# Side-chain swaps in a minibinder against DinB

The target was the bacterial damage-inducible protein DinB.

Target sequence: MTIAETLLPELDQEMATTRRLLERVPSEKGQWKPHPKSFALGHLAQHVSRLPGWITIAMRETELNLADGVDYTFETIETLLAEFDGNVREARDAITAARDEDFAAPWSLTYGDQVLFTAPRSVIVRQGISHLIHHRGQLTVYLRLIGVPIPSIYGPTADEEWQPRGA

Starting binder: SELARELYAAGVDLVDNGVTKESFERVIDLILKLRKENPSEETQQTVMGVFRRLWLNAGADSPEARLLHH

Every structure here, and the effect of every sequence change, was inferred by computer prediction rather than measured.

## 1. V47L

The first mutant, V47L, was predicted to weaken binding. In the starting binder, Val47 on helix 3 rested against the target's Phe117. Leucine is just as hydrophobic but reaches farther, and with it the binder could not be placed reliably, leaving no new contacts to explain the result.

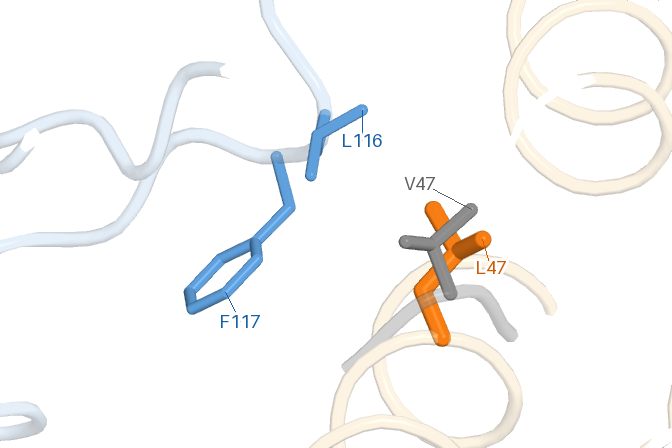
V47L beside target Leu116 and Phe117, with the old side chain in gray, the new one in orange and target residues in blue. The close-ups each come from a single predicted structure, whose polar contacts are dashed; the text follows the consensus of the predictions, so the two can differ.

## 2. Q44F

Q44F, a turn earlier on that helix, was predicted to impair binding. Binder Gln44 had hydrogen-bonded to the backbone of target Thr118. A phenylalanine side chain cannot make that bond, which may be why the mutant found no dependable pose.

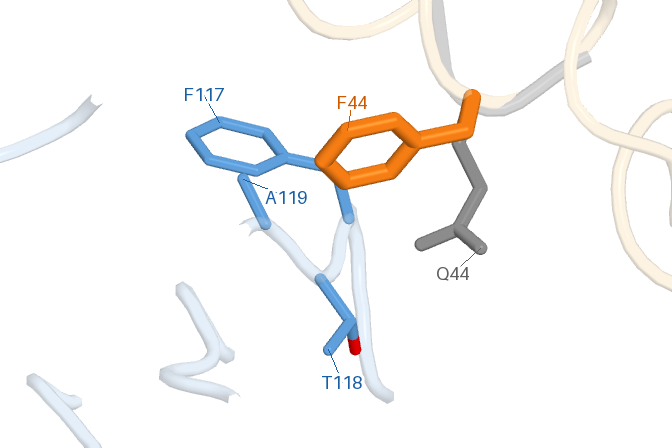
Q44F laid onto the earlier design's pose, near target Phe117, Thr118 and Ala119.

## 3. D16E + I31K

For D16E + I31K, the prediction was weaker binding. Binder Asp16 had only grazed target Lys37, while Ile31, on helix 2, lay against target Leu116. The mutant's placement was uncertain. A long, charged lysine beside a leucine seemed a poor match, though either swap could have been responsible.

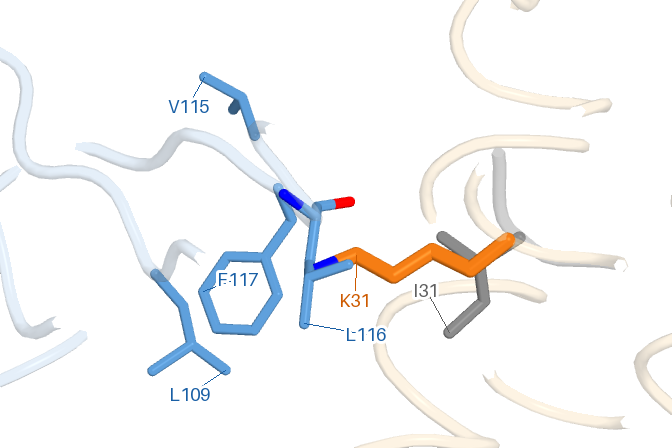
I31K laid onto the earlier design's pose, with target Leu109, Val115, Leu116 and Phe117.

## 4. F24V

F24V was predicted to impair binding. On helix 2, the binder's Phe24 had leaned on the target's Tyr111. Valine is shorter and has no ring, so it probably could not replace that aromatic contact, and no convincing complex emerged.

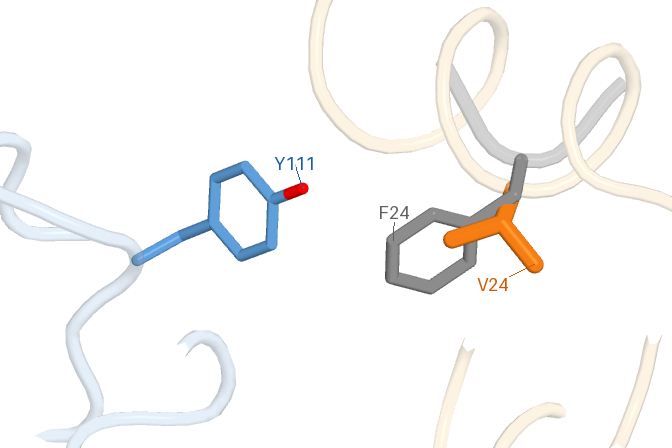
F24V next to target Tyr111.

## 5. I31T

I31T was predicted to strengthen binding greatly, and it replaced the start as the running best. Threonine touched target Leu116, just as isoleucine had. Elsewhere, binder Leu67 reached target Ala67, and binder His69 met target Tyr72 while losing its backbone hydrogen bond to target His47. Binder Phe51 left target Phe117. Perhaps the smaller side chain let the whole binder settle differently.

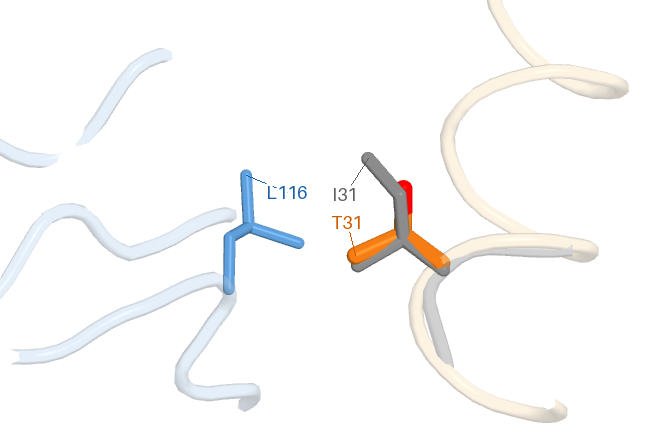
I31T beside target Leu116.

## 6. F24Y + L56A

The pair F24Y + L56A was predicted to weaken binding severely, and it gave no trustworthy pose. One swap added a hydroxyl to the ring that had faced target Tyr111. The other trimmed binder Leu56, which had lain across target His131 and His134, to a methyl group. Either a buried polar group or lost packing could have explained the damage.

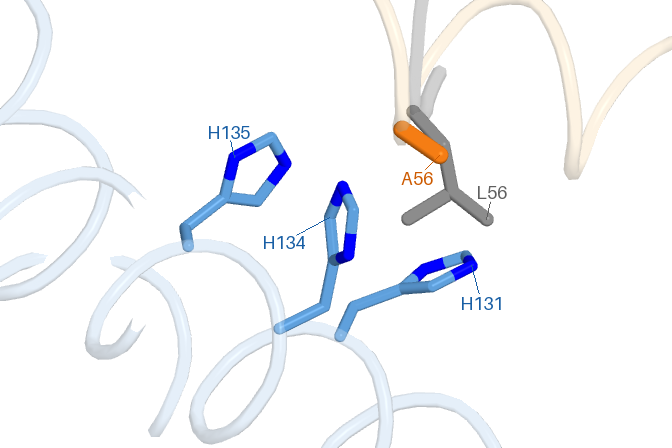
L56A with target His131, His134 and His135.

## 7. T31M

With T31M, predicted binding was greatly impaired. Binder Thr31 had touched target Leu116, but methionine made no lasting contact with the target. Binder Trp55 also shifted, leaving target Leu109 and Phe117 for target Leu51. Taken with isoleucine and lysine, this suggested that compactness mattered more than hydrophobicity at position 31.

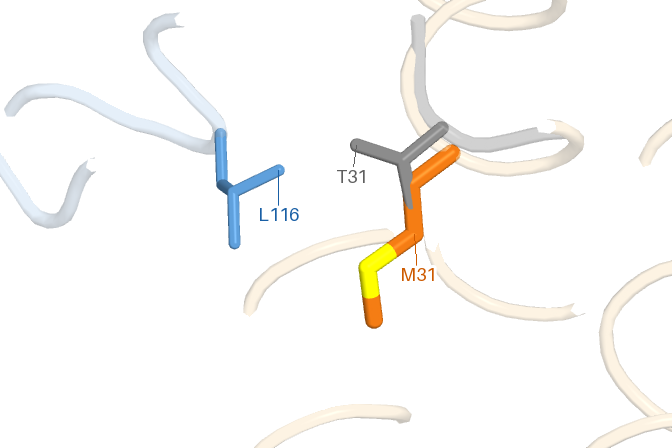
T31M near target Leu116.

## 8. L32V + Q44D

L32V + Q44D was predicted to improve binding by a wide margin, and both swaps joined Thr31 in the running best. Binder Val32 kept leucine's contact with target Gln114. Binder Asp44 still touched target Phe117 and hydrogen-bonded to the backbone of target Thr118, and now also nestled against that threonine.

Farther off, binder Phe24 reached target Leu66, and the backbone of binder Trp55 hydrogen-bonded to target His135. Shorter side chains may have allowed a closer approach to the target's strand, but this mutant could not divide the credit.

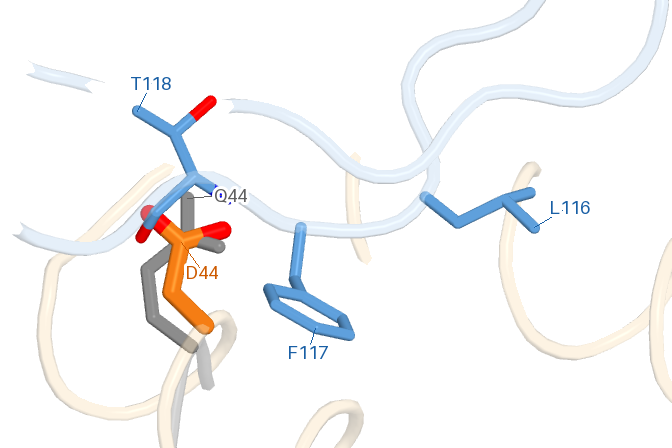
Q44D alongside target Leu116, Phe117 and Thr118.

## 9. V32H + R35I

V32H + R35I, both on helix 2, was predicted to weaken binding sharply. Histidine still met target Gln114. Isoleucine kept arginine's contact with target Leu116 but lost both the packing and the backbone hydrogen bond at target Val115. That loss was a plausible cause, since isoleucine's side chain has no donor, although the bulkier His32 may have contributed.

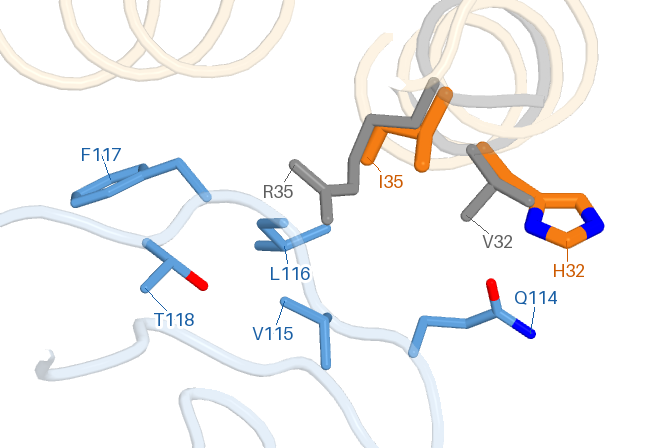
R35I and V32H with the target stretch from Gln114 to Thr118.

## 10. E25N

E25N left predicted binding essentially unchanged and was not carried forward. Binder Glu25, on helix 2, had no consistent partner on the target, and asparagine merely brushed target Tyr111. The charge at this peripheral position apparently mattered little.

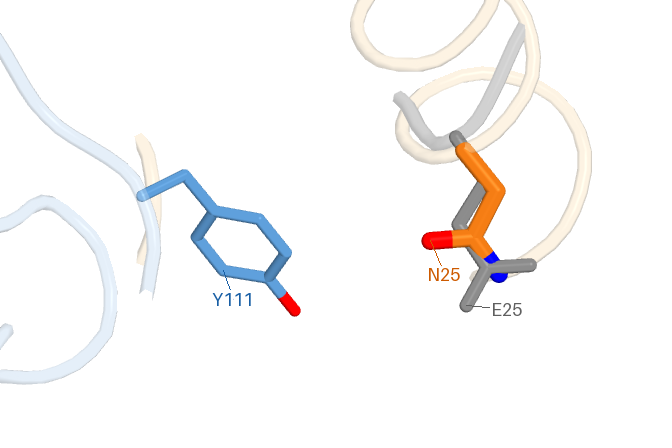
E25N near target Tyr111.

## 11. M48I + L67V

M48I + L67V was predicted to impair binding heavily. From helix 3, binder Met48 had spread across target Phe117, Ala119, Val123 and Gln127, whereas isoleucine reached only Phe117. On helix 4, binder Val67 settled against target Leu66, which leucine had only skimmed. Losing methionine's long, flexible reach looked the likelier cause, though neither swap was tested alone.

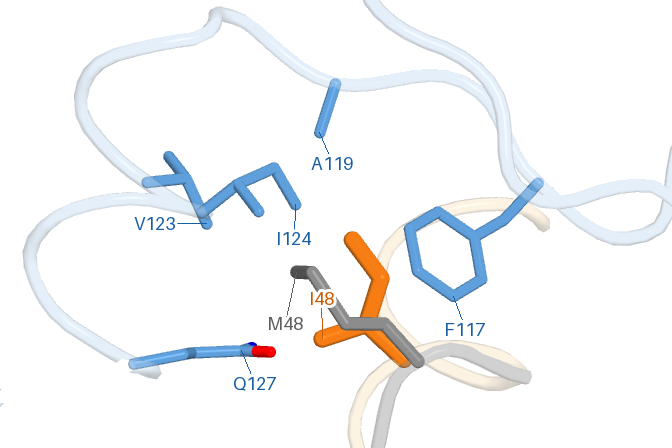
M48I with target Phe117, Ala119, Val123, Ile124 and Gln127.

## 12. G59P

The loop swap G59P was predicted to strengthen binding, and it entered the running best. Glycine had hardly reached target Lys37, but proline pressed against it. That lysine also gained a backbone-to-backbone hydrogen bond with binder Ala60 and a contact with binder Asp61, which gave up its salt bridge to target Lys33. Proline restricts the backbone, so it may have held the loop in a shape that suited the target.

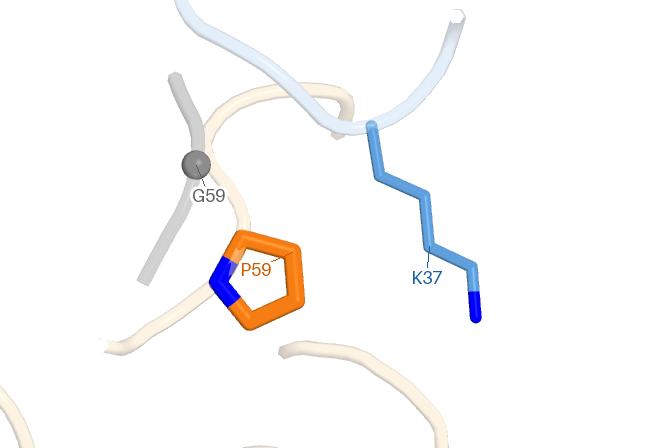
G59P beside target Lys37.

## 13. F51S

F51S was predicted to weaken binding drastically. Binder Phe51, on helix 3, had sat among target Leu66, Leu109 and Leu116. A small, polar serine would probably leave that greasy patch uncovered, and the mutant had no well-defined position on the target.

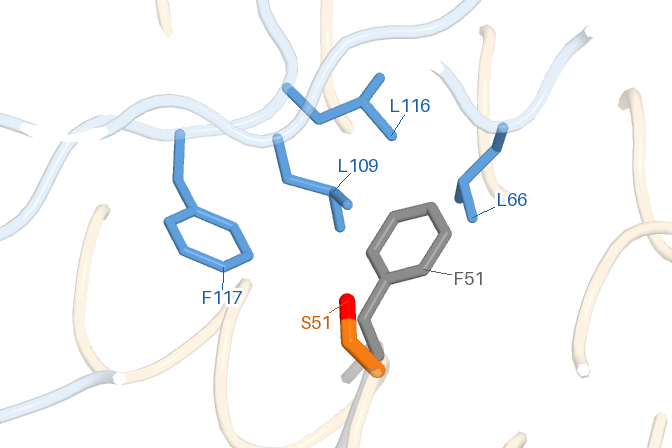
F51S among target Leu66, Leu109, Leu116 and Phe117.

## 14. H69K

In the binder's tail, H69K was predicted to impair binding greatly. Histidine had touched target Phe39 and Tyr72, with a backbone hydrogen bond to the latter, while lysine kept only the packing against Tyr72. Backbone hydrogen bonds from binder Trp55 and Leu56 to target His135 and His134 also disappeared. A flat ring seemingly suited these aromatic neighbours better than a flexible, charged chain.

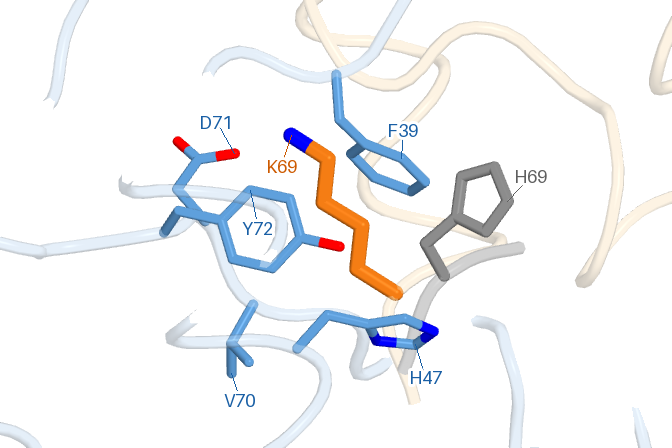
H69K with target Phe39, His47, Val70, Asp71 and Tyr72.

## 15. R35K + H70R

For R35K + H70R, binding was predicted to weaken. Binder Lys35 stayed on target Leu116 but lost target Val115, as isoleucine had, so a positive charge alone did not preserve that hydrogen bond. At the binder's end, His70 had contacted target Trp54, Leu64, Leu66, Gly69 and Val70. Arginine kept only Leu64 and added hydrogen bonds to the backbone of target Asn65 and Asp68. These apparently did not offset the combined losses.

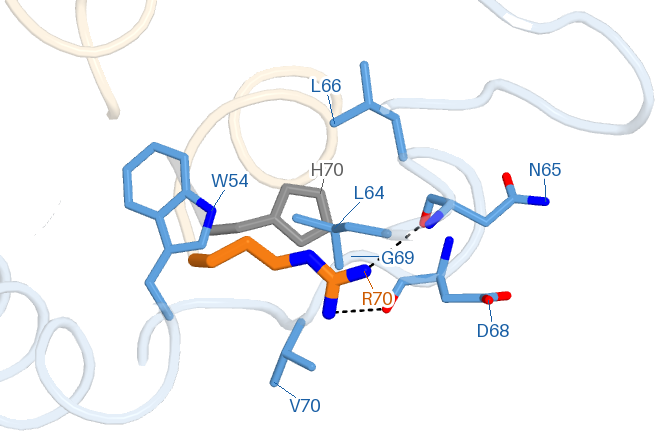
H70R amid target Trp54, Leu64, Asn65, Leu66, Asp68, Gly69 and Val70.

## 16. L67W

L67W was predicted to impair binding. Binder Leu67 had rested on target Ala67, yet the larger tryptophan only grazed that residue and target Leu66. Distant contacts rearranged too, with binder Pro59 leaving target Lys37. The bulky ring may have nudged the binder aside without finding a snug place of its own.

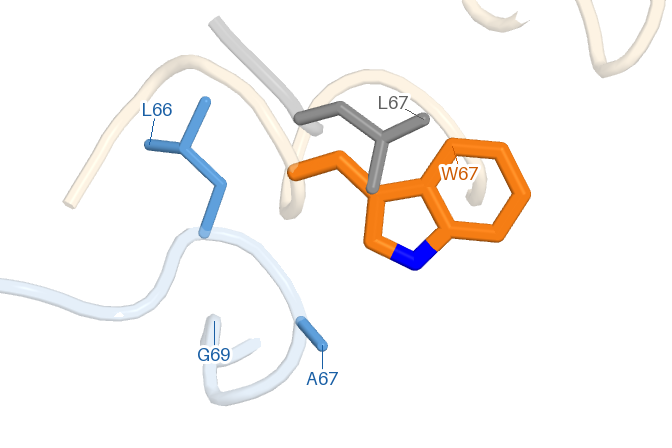
L67W near target Leu66, Ala67 and Gly69.

## 17. V47L

V47L, now made on the running best, had no appreciable effect on predicted binding and was not kept. Valine had sat against target Phe117, while leucine lightly touched it and target Leu116. Binder Arg35 moved its hydrogen bond from target Val115 to Thr118, and binder Asp44 lost its own bond to that threonine. This swap had been unfavorable in the starting design, so its cost evidently depended on the surrounding sequence.

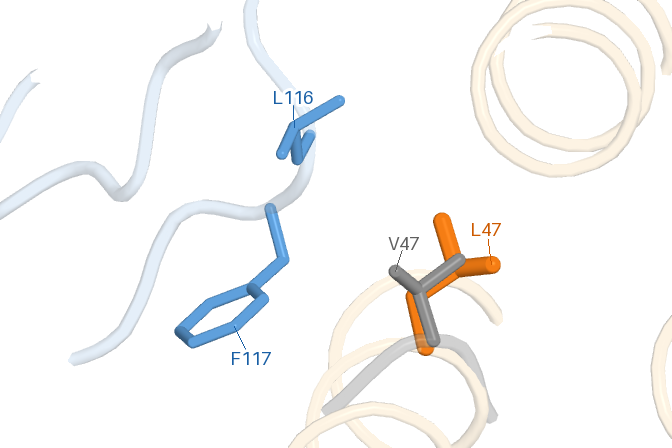
V47L with target Leu116 and Phe117.

## 18. D44Q

The reversal D44Q was predicted to weaken binding. Glutamine retained the contact with target Phe117 and the hydrogen bond to the backbone of target Thr118, but no longer packed against that threonine. Binder Met48 also lost target Val123 and Gln127. This isolated a benefit of aspartate, perhaps because a shorter side chain making the same bond drew helix 3 closer.

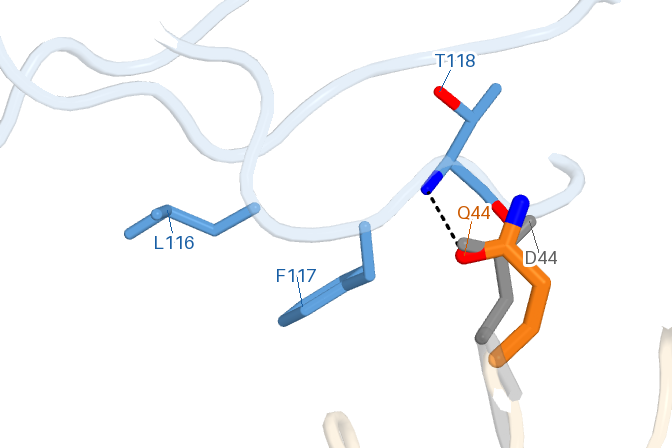
D44Q alongside target Leu116, Phe117 and Thr118.

## The overall best design

Mutant 12, carrying I31T + L32V + Q44D + G59P, was the overall best. It was predicted to bind far better than the start, with a confidently modelled interface.

Final binder: SELARELYAAGVDLVDNGVTKESFERVIDLTVKLRKENPSEETDQTVMGVFRRLWLNAPADSPEARLLHH

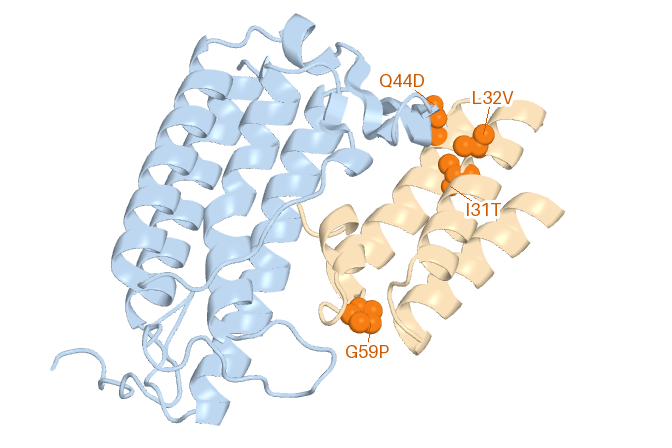
The whole final complex, with the target in pale blue, the binder in pale orange and side chains that differ from the start as orange spheres.

## What DinB wanted from a binder

The predictions favored a hydrophobic face against the target's strands: binder Phe51 among the target's leucines, binder Phe24 against target Tyr111, and probably the long Met48 reaching from target Phe117 to Gln127. Beside that face they favored short side chains, with Thr31 at target Leu116 and Asp44 bonding to the backbone of target Thr118. Binder Val32, Arg35 and Leu56 also appeared useful, though they were changed only in pairs, and the well-connected Trp55 was never varied.

Toward the target's loops, the predictions preferred a rigid proline at binder position 59, leucine over tryptophan at 67, and histidine at 69 and possibly 70. They argued against shrinking the binder's phenylalanines at 24 and 51, putting long side chains at 31, placing an aromatic ring at 44, or trading the ring at 69 for a lysine.